The surface that this nanobody covered on its target, a DUF982 domain-containing protein from Mesorhizobium, combined a helical face of hydrophobic and charged side chains, a short acidic strand, and segments near both ends of the chain.

Target sequence: MDYLHFFSPVRISRGQGHPVEEVDNVAEAMVFLRKWPTGRRGPVYQCALNCCAAALSGQMSAEEARKAFTGFARITRLLDDDMALPVAGENMADIYALRR

Starting nanobody: EVQLVESGGRLVRTGGSLRLSCAASGRGVIVITSGWFRQAPGKEREVVAQIKAFSGRTWHADFVKGRFTISRDNAKNTVYLQMNSLKPEDTAVYYCAALVLSLDTGGLENYWGQGTQVTVSS

A model of the two together, with the target as the first chain:
Amino acid sequence: MDYLHFFSPVRISRGQGHPVEEVDNVAEAMVFLRKWPTGRRGPVYQCALNCCAAALSGQMSAEEARKAFTGFARITRLLDDDMALPVAGENMADIYALRR
Amino acid sequence: EVQLVESGGRLVRTGGSLRLSCAASGRGVIVITSGWFRQAPGKEREVVAQIKAFSGRTWHADFVKGRFTISRDNAKNTVYLQMNSLKPEDTAVYYCAALVLSLDTGGLENYWGQGTQVTVSS
């Protein structure tokens, strides 16, 4: 699935107590969006979801989907500062963690 | 559908080392995270380590840090758990697990292997 890779990861900060998450590809972006709270799914969310879905089906490039996902993350104040070096979390409490 | 098959569990002495393997197969899915869980008799199943499939970023439970290392061979679609400095309390059934995104449904699903027994004797 190399065509789904982002040229560079989108860095997500959910605030104190949460490690910075790097979203490396369209599939991981889709996972993030599917877990986003339903009451907060406005137009920017829908754009990101549609673009990621289109990229998964090959109708849009991974970089176009990355741009849309980044816009969603910016509007929802999830972007981490690229120059800040967040603490890499060794403990898991994140969106990609396996659950029982 | 994804199938996970663990191997490598056996009897070892305290202080010994062991490597578990988990081979994954399946079509129409994208693996997001792979991991190892364990369950000792009479205890709840607990997470041991996890790895993101694309980045290779890892997470280890505090009780295994410095002793166990999760890794992934993308070419073989196989996840490993290197277990060093084994103790009797590491005795458990070890399960491989994966979080996948289904390309057909767009759903998120967890898959589990059958488990492999690790026994650490004194």
């Amino acid at each position: 699935m190399d065509y789904l890779h982002f040229f560079s990861p989108v860095r997500i900060s959910r605030g104190q107590g949460h490690p910075v998450e790097e979203v490396d590809n369209v599939a991981e972006a889709m996972v993030f969006l599917r877990k986003w709270p339903t009451g907060r799914r406005g137009p920017v969310y829908q754009c990101a979801l549609n673009c990621c879905a289109a990229a998964l089906s090959g109708q849009m490039s991974a970089e176009e989907a990355r741009k849309a996902f980044t816009g969603f993350a910016r509007i929802t104040r999830l972007l981490d500062d690229d120059m800040a070096l967040p603490v890499a979390g060794e403990n898991m409490a994140d969106i990609y963690a396996l659950r029982r | 559908e994804v199938q996970l098959v663990e191997s490598g569990g056996r009897l070892v002495r305290t202080g010994g080392s062991l490597r578990l393997s988990c081979a994954a197969s399946g079509r129409g899915v994208i693996v997001i995270t792979s991991g190892w869980f364990r369950q000792a008799p009479g205890k709840e199943r607990e997470v041991v380590a996890q790895i993101k499939a694309f980045s290779g970023r890892t997470w280890h439970a505090d009780f295994v840090k410095g002793r166990f290392t999760i890794s992934r061979d993308n070419a073989k679609n196989t996840v490993y758990l290197q277990m060093n400095s084994l103790k009797p309390e590491d005795t458990a059934v070890y399960y491989c697990a994966a979080l996948v995104l289904s390309l057909d449904t767009g759903g998120l699903e967890n898959y589990w292997g059958q488990g492999t027994q690790v026994t650490v004797s004194s």

All structures and binding outcomes described here were computed, and none was measured in an experiment. Residues are numbered sequentially along each chain, not by an antibody scheme. Each nanobody mutant was built from and ranked against the working design, the best variant up to that point.

## Mutant 1: Thr33Ser

Thr33 in CDR1 hydrogen-bonded to the backbone of target Tyr96 and rested against target Leu98. With serine there, predicted affinity was far lower, and no reliable complex emerged. Serine retained the hydroxyl, so threonine's methyl group probably mattered for packing or for orienting that bond.

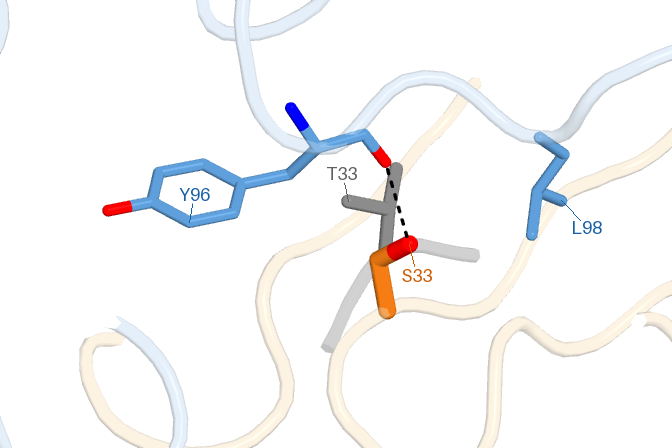
Thr33Ser beside target Tyr96 and Leu98, with the old side chain gray, the new one orange and target residues blue. The close-ups each come from a single predicted structure, whose polar contacts are dashed; a bond that most other predictions lack is treated as absent in the text.

## Mutant 2: Ile32Leu, Thr33Lys, Glu109Tyr

Ile32 lay against target Ala27, Val31 and Tyr96, Thr33 engaged target Tyr96 and Leu98, and Glu109 in CDR3 had no stable partner. Computed binding went down sharply. The nanobody could not be placed with confidence, and the three effects could not be separated.

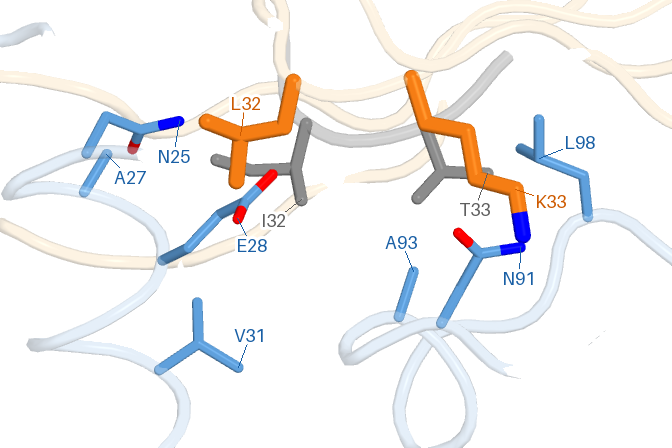
Ile32Leu and Thr33Lys near target Ala27, Glu28, Val31 and Leu98.

## Mutant 3: Gly106Ala

Gly106 in CDR3 made a hydrogen bond from its backbone to target Arg34. Predicted affinity increased with alanine, and this mutant became the working design. The bond survived, Ala106 reached target Met30, and binder Leu101 gained contact with target Leu56. The methyl group probably covered hydrophobic surface that glycine had left open.

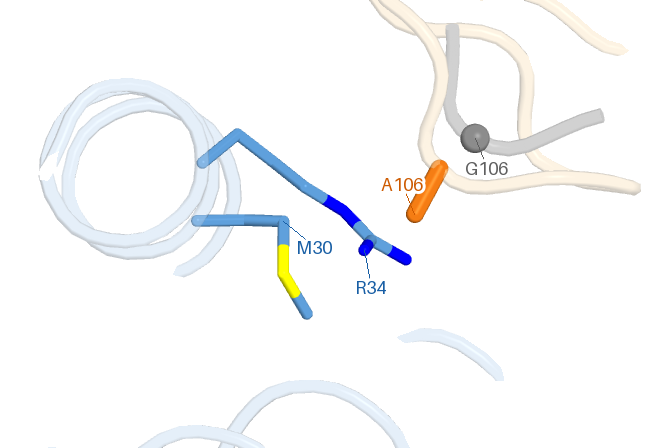
Gly106Ala with target Met30 and Arg34.

## Mutant 4: Asn110Gly

In the working design, Asn110 of CDR3 only grazed target Leu98 and Arg99. The glycine mutant was far inferior by the score and lacked a dependable binding mode. Such light contacts did not explain the loss, though glycine may have loosened the loop.

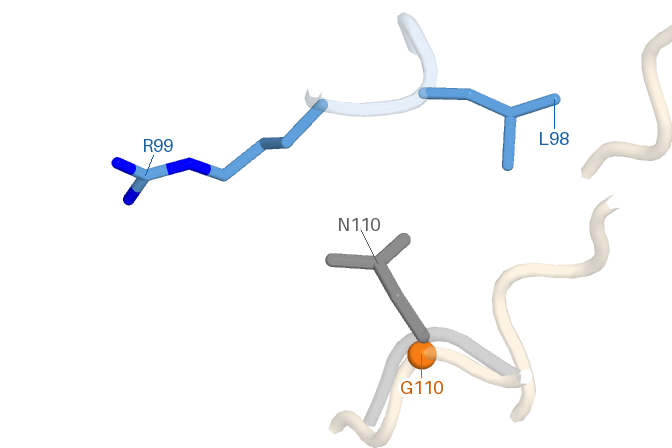
Asn110Gly laid onto the earlier design's pose, near target Leu98 and Arg99.

## Mutant 5: Thr33Ile, Trp59Asn, Leu108Asp

Thr33 bonded to the backbone of target Tyr96, Trp59 in CDR2 covered target Asn91 and Met92, and Leu108 in CDR3 met target Val31 and Lys35. Predicted affinity decreased.

Ile33 still touched target Tyr96 and Leu98 but made no hydrogen bond, Asn59 hardly reached its partners, and binder Gln50 lost its hold on target Leu98. These losses apparently outweighed new salt bridges from Asp108 to target Arg34 and Lys35, and a bond from binder Asn110 to the backbone of target Arg99.

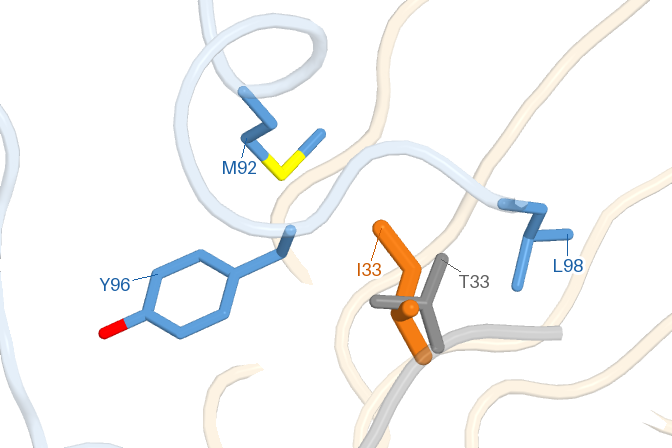
Thr33Ile with target Met92, Tyr96 and Leu98.

## Mutant 6: Phe54Leu, Ser55Thr, Ala106Ser

In CDR2, Phe54 leaned on target His5 and Asn25 while Ser55 brushed target Asp24; Ala106 contacted target Met30 and Arg34. The three replacements sent computed binding steeply down, leaving no trustworthy structure. Losing the aromatic ring or putting a hydroxyl beside methionine could have contributed.

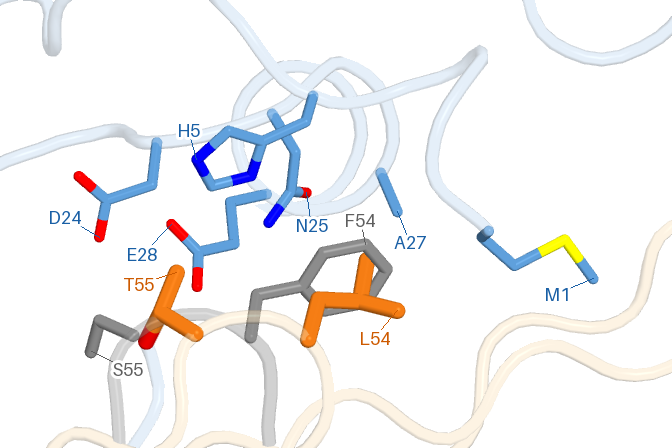
Phe54Leu and Ser55Thr near target His5, Asp24 and Asn25.

## Mutant 7: Gln50Val

Gln50 in CDR2 sat against target Met92 and Leu98 and hydrogen-bonded to the latter's backbone. Valine gave much lower predicted affinity and an uncertain placement. The likely cause was the loss of an amide able to reach the target's main chain.

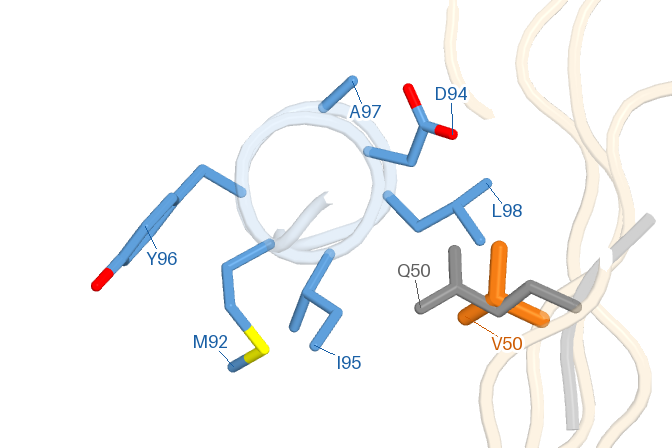
Gln50Val beside target Met92 and Asp94 through Leu98.

## Mutant 8: Ile32Leu

Ile32, nestled among target Ala27, Val31 and Tyr96, was now replaced alone. Predicted affinity decreased greatly, and no convincing complex formed. Since leucine matches isoleucine in size but branches farther from the backbone, this site appeared to select for shape as well as hydrophobicity.

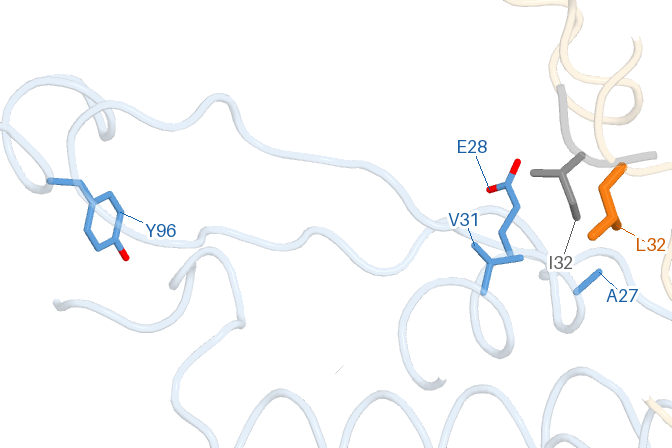
Ile32Leu among target Ala27, Glu28, Val31 and Tyr96.

## Mutant 9: Arg57Asp

Arg57 in CDR2 lay against target Glu22 and formed a salt bridge with it. By the score, aspartate was greatly inferior, and the binding geometry was unresolved. Reversing the charge probably turned attraction into repulsion beside target Glu22 and Asp24.

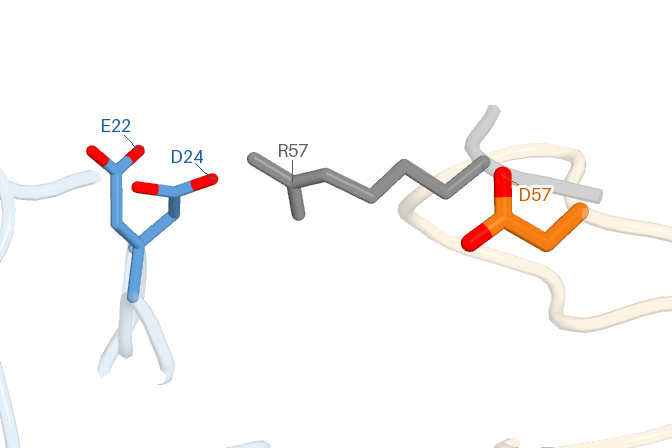
Arg57Asp with target Glu22 and Asp24.

## Mutant 10: Lys52Gly, Ser55Thr, Ala106Lys

Lys52 in CDR2 formed salt bridges with target Asp24 and Glu28, bonded to the backbone of target Glu22 and touched target Met92. Ser55 skimmed target Asp24, and Ala106 met target Met30 and Arg34. Computed binding went far down, with no credible pose. Removing a positive charge from the acidic patch and adding one near target Arg34 were both plausible causes.

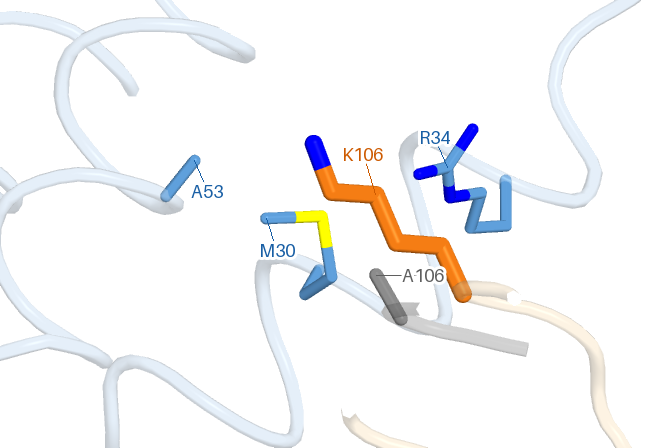
Ala106Lys laid onto the earlier design's pose, near target Met30, Arg34 and Ala53.

## Mutant 11: Thr33Ser, Ser34Met, Gln50Ala

All three original residues adjoined target Leu98, Ser34 of CDR1 only faintly, and Thr33 and Gln50 also bonded to the target's backbone. Predicted affinity was much lower, and the interface could not be modelled reliably. This agreed with the single replacements at positions 33 and 50, and revealed little about Met34.

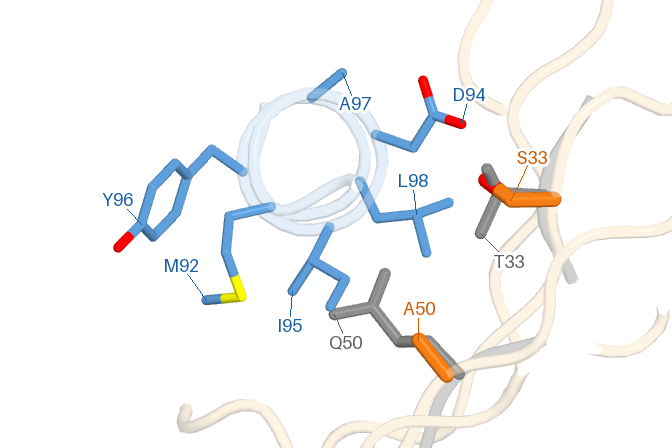
Gln50Ala and Thr33Ser near target Met92, Tyr96 and Leu98.

## Mutant 12: Ser34Met, Ala97Ser, Ala106Tyr

Ser34 and CDR3's Ala97 made only glancing contact with target Leu98, while Ala106 engaged target Met30 and Arg34. Predicted affinity increased greatly, and all three replacements entered the working design.

Tyr106 kept alanine's contacts, extended over target Ala53 and Leu56, and hydrogen-bonded to the backbone of Ala53. Met34 and Ser97 remained marginal, and binder Gln50 shifted its packing from target Leu98 to target Ala97. Tyrosine's ring and hydroxyl offered a plausible explanation, but no mutant isolated their contribution.

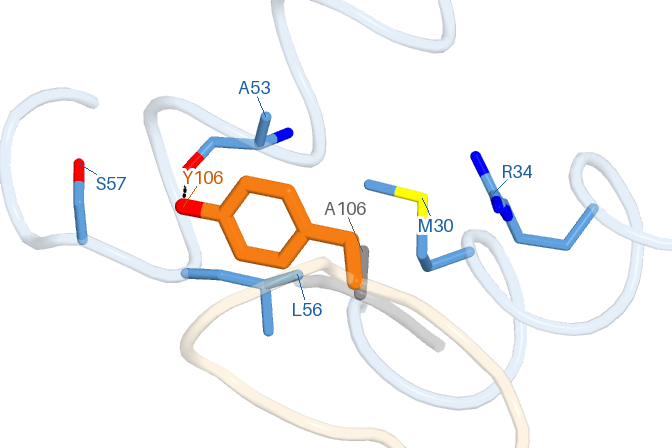
Ala106Tyr with target Met30, Arg34, Ala53 and Leu56.

## Mutant 13: Gln50Val, Lys52Tyr, Tyr106Glu

Gln50 held target Ala97 and Leu98, Lys52 engaged target Glu28 and Tyr96, and Tyr106 spanned target Met30, Ala53 and Leu56. This combination was far inferior by the score and yielded no reliable pose. Gln50Val had been very costly alone, and the other replacements probably sacrificed a salt bridge and hydrophobic packing.

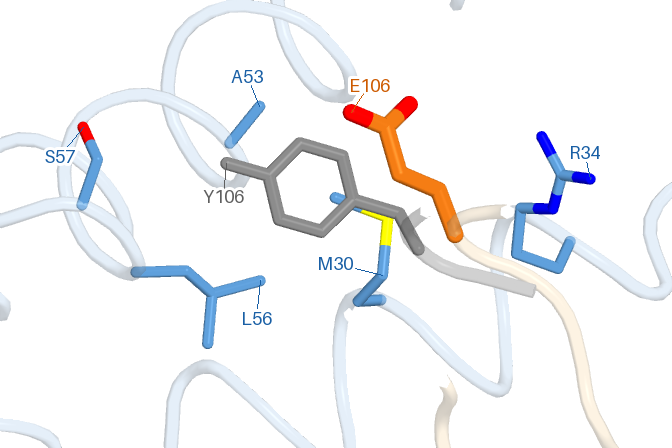
Tyr106Glu laid onto the earlier design's pose, near target Met30, Arg34, Ala53 and Leu56.

## Mutant 14: Gln50Met

Gln50 touched target Ala97 and bonded to the backbone of target Leu98. With methionine, computed binding went down heavily. Met50 lay against target Ala93, Tyr96 and Leu98 without that bond. Binder Lys52 gained a bond to the backbone of target Glu22, but binder Ile32 and Leu99 lost target Tyr96, and binder Leu103 lost target Leu56. Similar length apparently could not substitute for the amide.

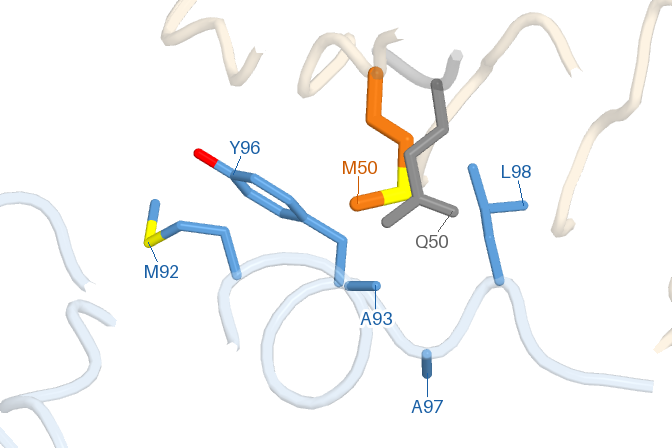
Gln50Met near target Ala93, Tyr96, Ala97 and Leu98.

## Mutant 15: Lys52Thr

Lys52 paired its charge with target Glu28 and rested on target Tyr96. A large decrease in predicted affinity followed its replacement. Thr52 found no lasting partner, and binder Ile32, Gln50 and Phe54 each lost a contact, suggesting that the long, charged lysine also helped seat its neighbours.

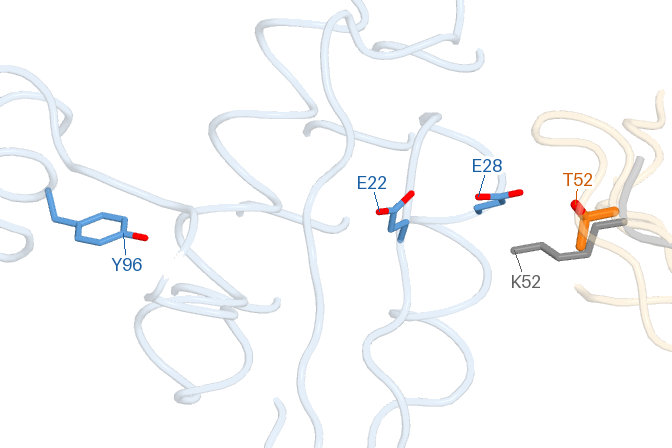
Lys52Thr with target Glu22, Glu28 and Tyr96.

## Mutant 16: Gly35Tyr

Gly35 in CDR1 lay just within reach of target Leu98. Predicted affinity was far lower with tyrosine, which only grazed target Asp94. Binder Lys52 gained a salt bridge to that aspartate, and binder Phe54 reached target Leu4. However, binder Ile30 lost target Ala27, while Ile32's packing and Thr33's hydrogen bond with target Tyr96 disappeared. The bulky ring probably pushed the target's tail aside.

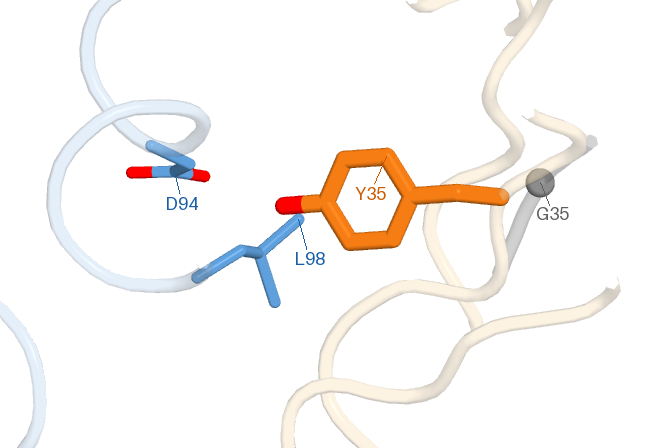
Gly35Tyr with target Asp94 and Leu98.

## Mutant 17: Lys52Asn

Lys52, still engaging target Glu28 and Tyr96, was exchanged for a neutral amide. Computed binding went down sharply. Asn52 scarcely reached either residue, and binder Phe54 lost target His5. As with threonine, polarity seemed insufficient without lysine's length and charge.

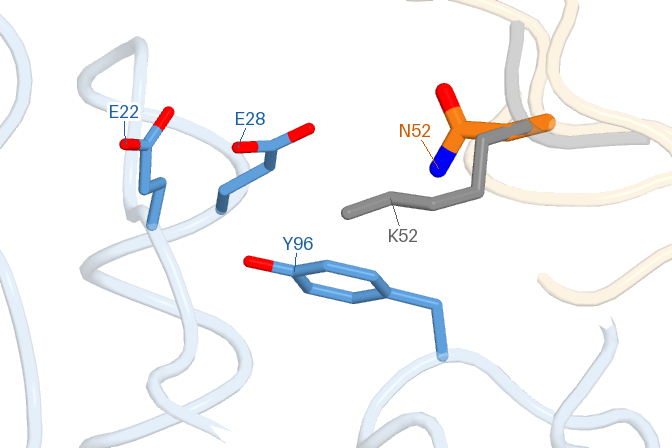
Lys52Asn with target Glu22, Glu28 and Tyr96.

## Mutant 18: Leu108Val

Leu108 lay across target Val31, Arg34 and Lys35. The valine mutant was superior by the score and became the working design. Val108 kept the first two contacts. Elsewhere, binder Ile30 and Val31 engaged target Tyr3, and binder Glu44 formed a salt bridge with target Arg100, while binder Gln50 lost target Ala97 and binder Phe54 lost target Met1 and Asn25. The local contacts did not explain the gain, but a smaller side chain may have let the whole nanobody settle differently.

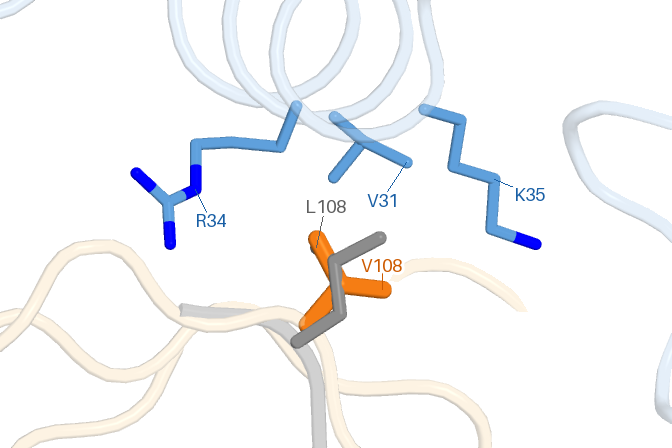
Leu108Val with target Val31, Arg34 and Lys35.

## What the predictions favored

The highest-ranked variant carried Ser34Met, Ala97Ser, Gly106Tyr and Leu108Val relative to the start. Its predicted affinity was far higher, and its interface was modelled with confidence.

Final nanobody: EVQLVESGGRLVRTGGSLRLSCAASGRGVIVITMGWFRQAPGKEREVVAQIKAFSGRTWHADFVKGRFTISRDNAKNTVYLQMNSLKPEDTAVYYCSALVLSLDTYGVENYWGQGTQVTVSS

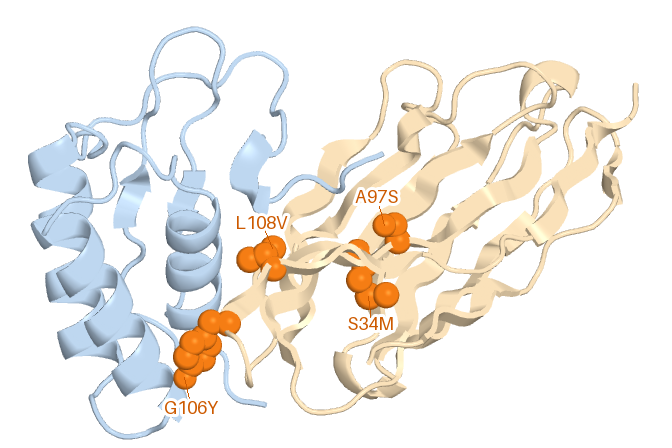
The whole final complex, with the target pale blue, the binder pale orange and side chains that differ from the start as orange spheres.

Against the target's C-terminal tail, the predictions favored side chains that bonded to exposed backbone, namely binder Thr33 and Gln50, with glycine leaving room at position 35. The acidic patch of target Glu22, Asp24 and Glu28 called for long, positive side chains, supplied by binder Lys52 and Arg57. The helical face preferred well-fitted hydrophobic groups on the binder: isoleucine at 32, valine over leucine at 108, and a side chain covering target Met30 at 106, where alanine helped alone and tyrosine belonged to the best combination.

The changes to avoid in the binder were losing the backbone-directed hydrogen bonds, removing or reversing the positive charges, adding bulk at 35 and placing glycine at 110. Even replacements as conservative as Ile32Leu and Thr33Ser carried a large cost in predicted affinity.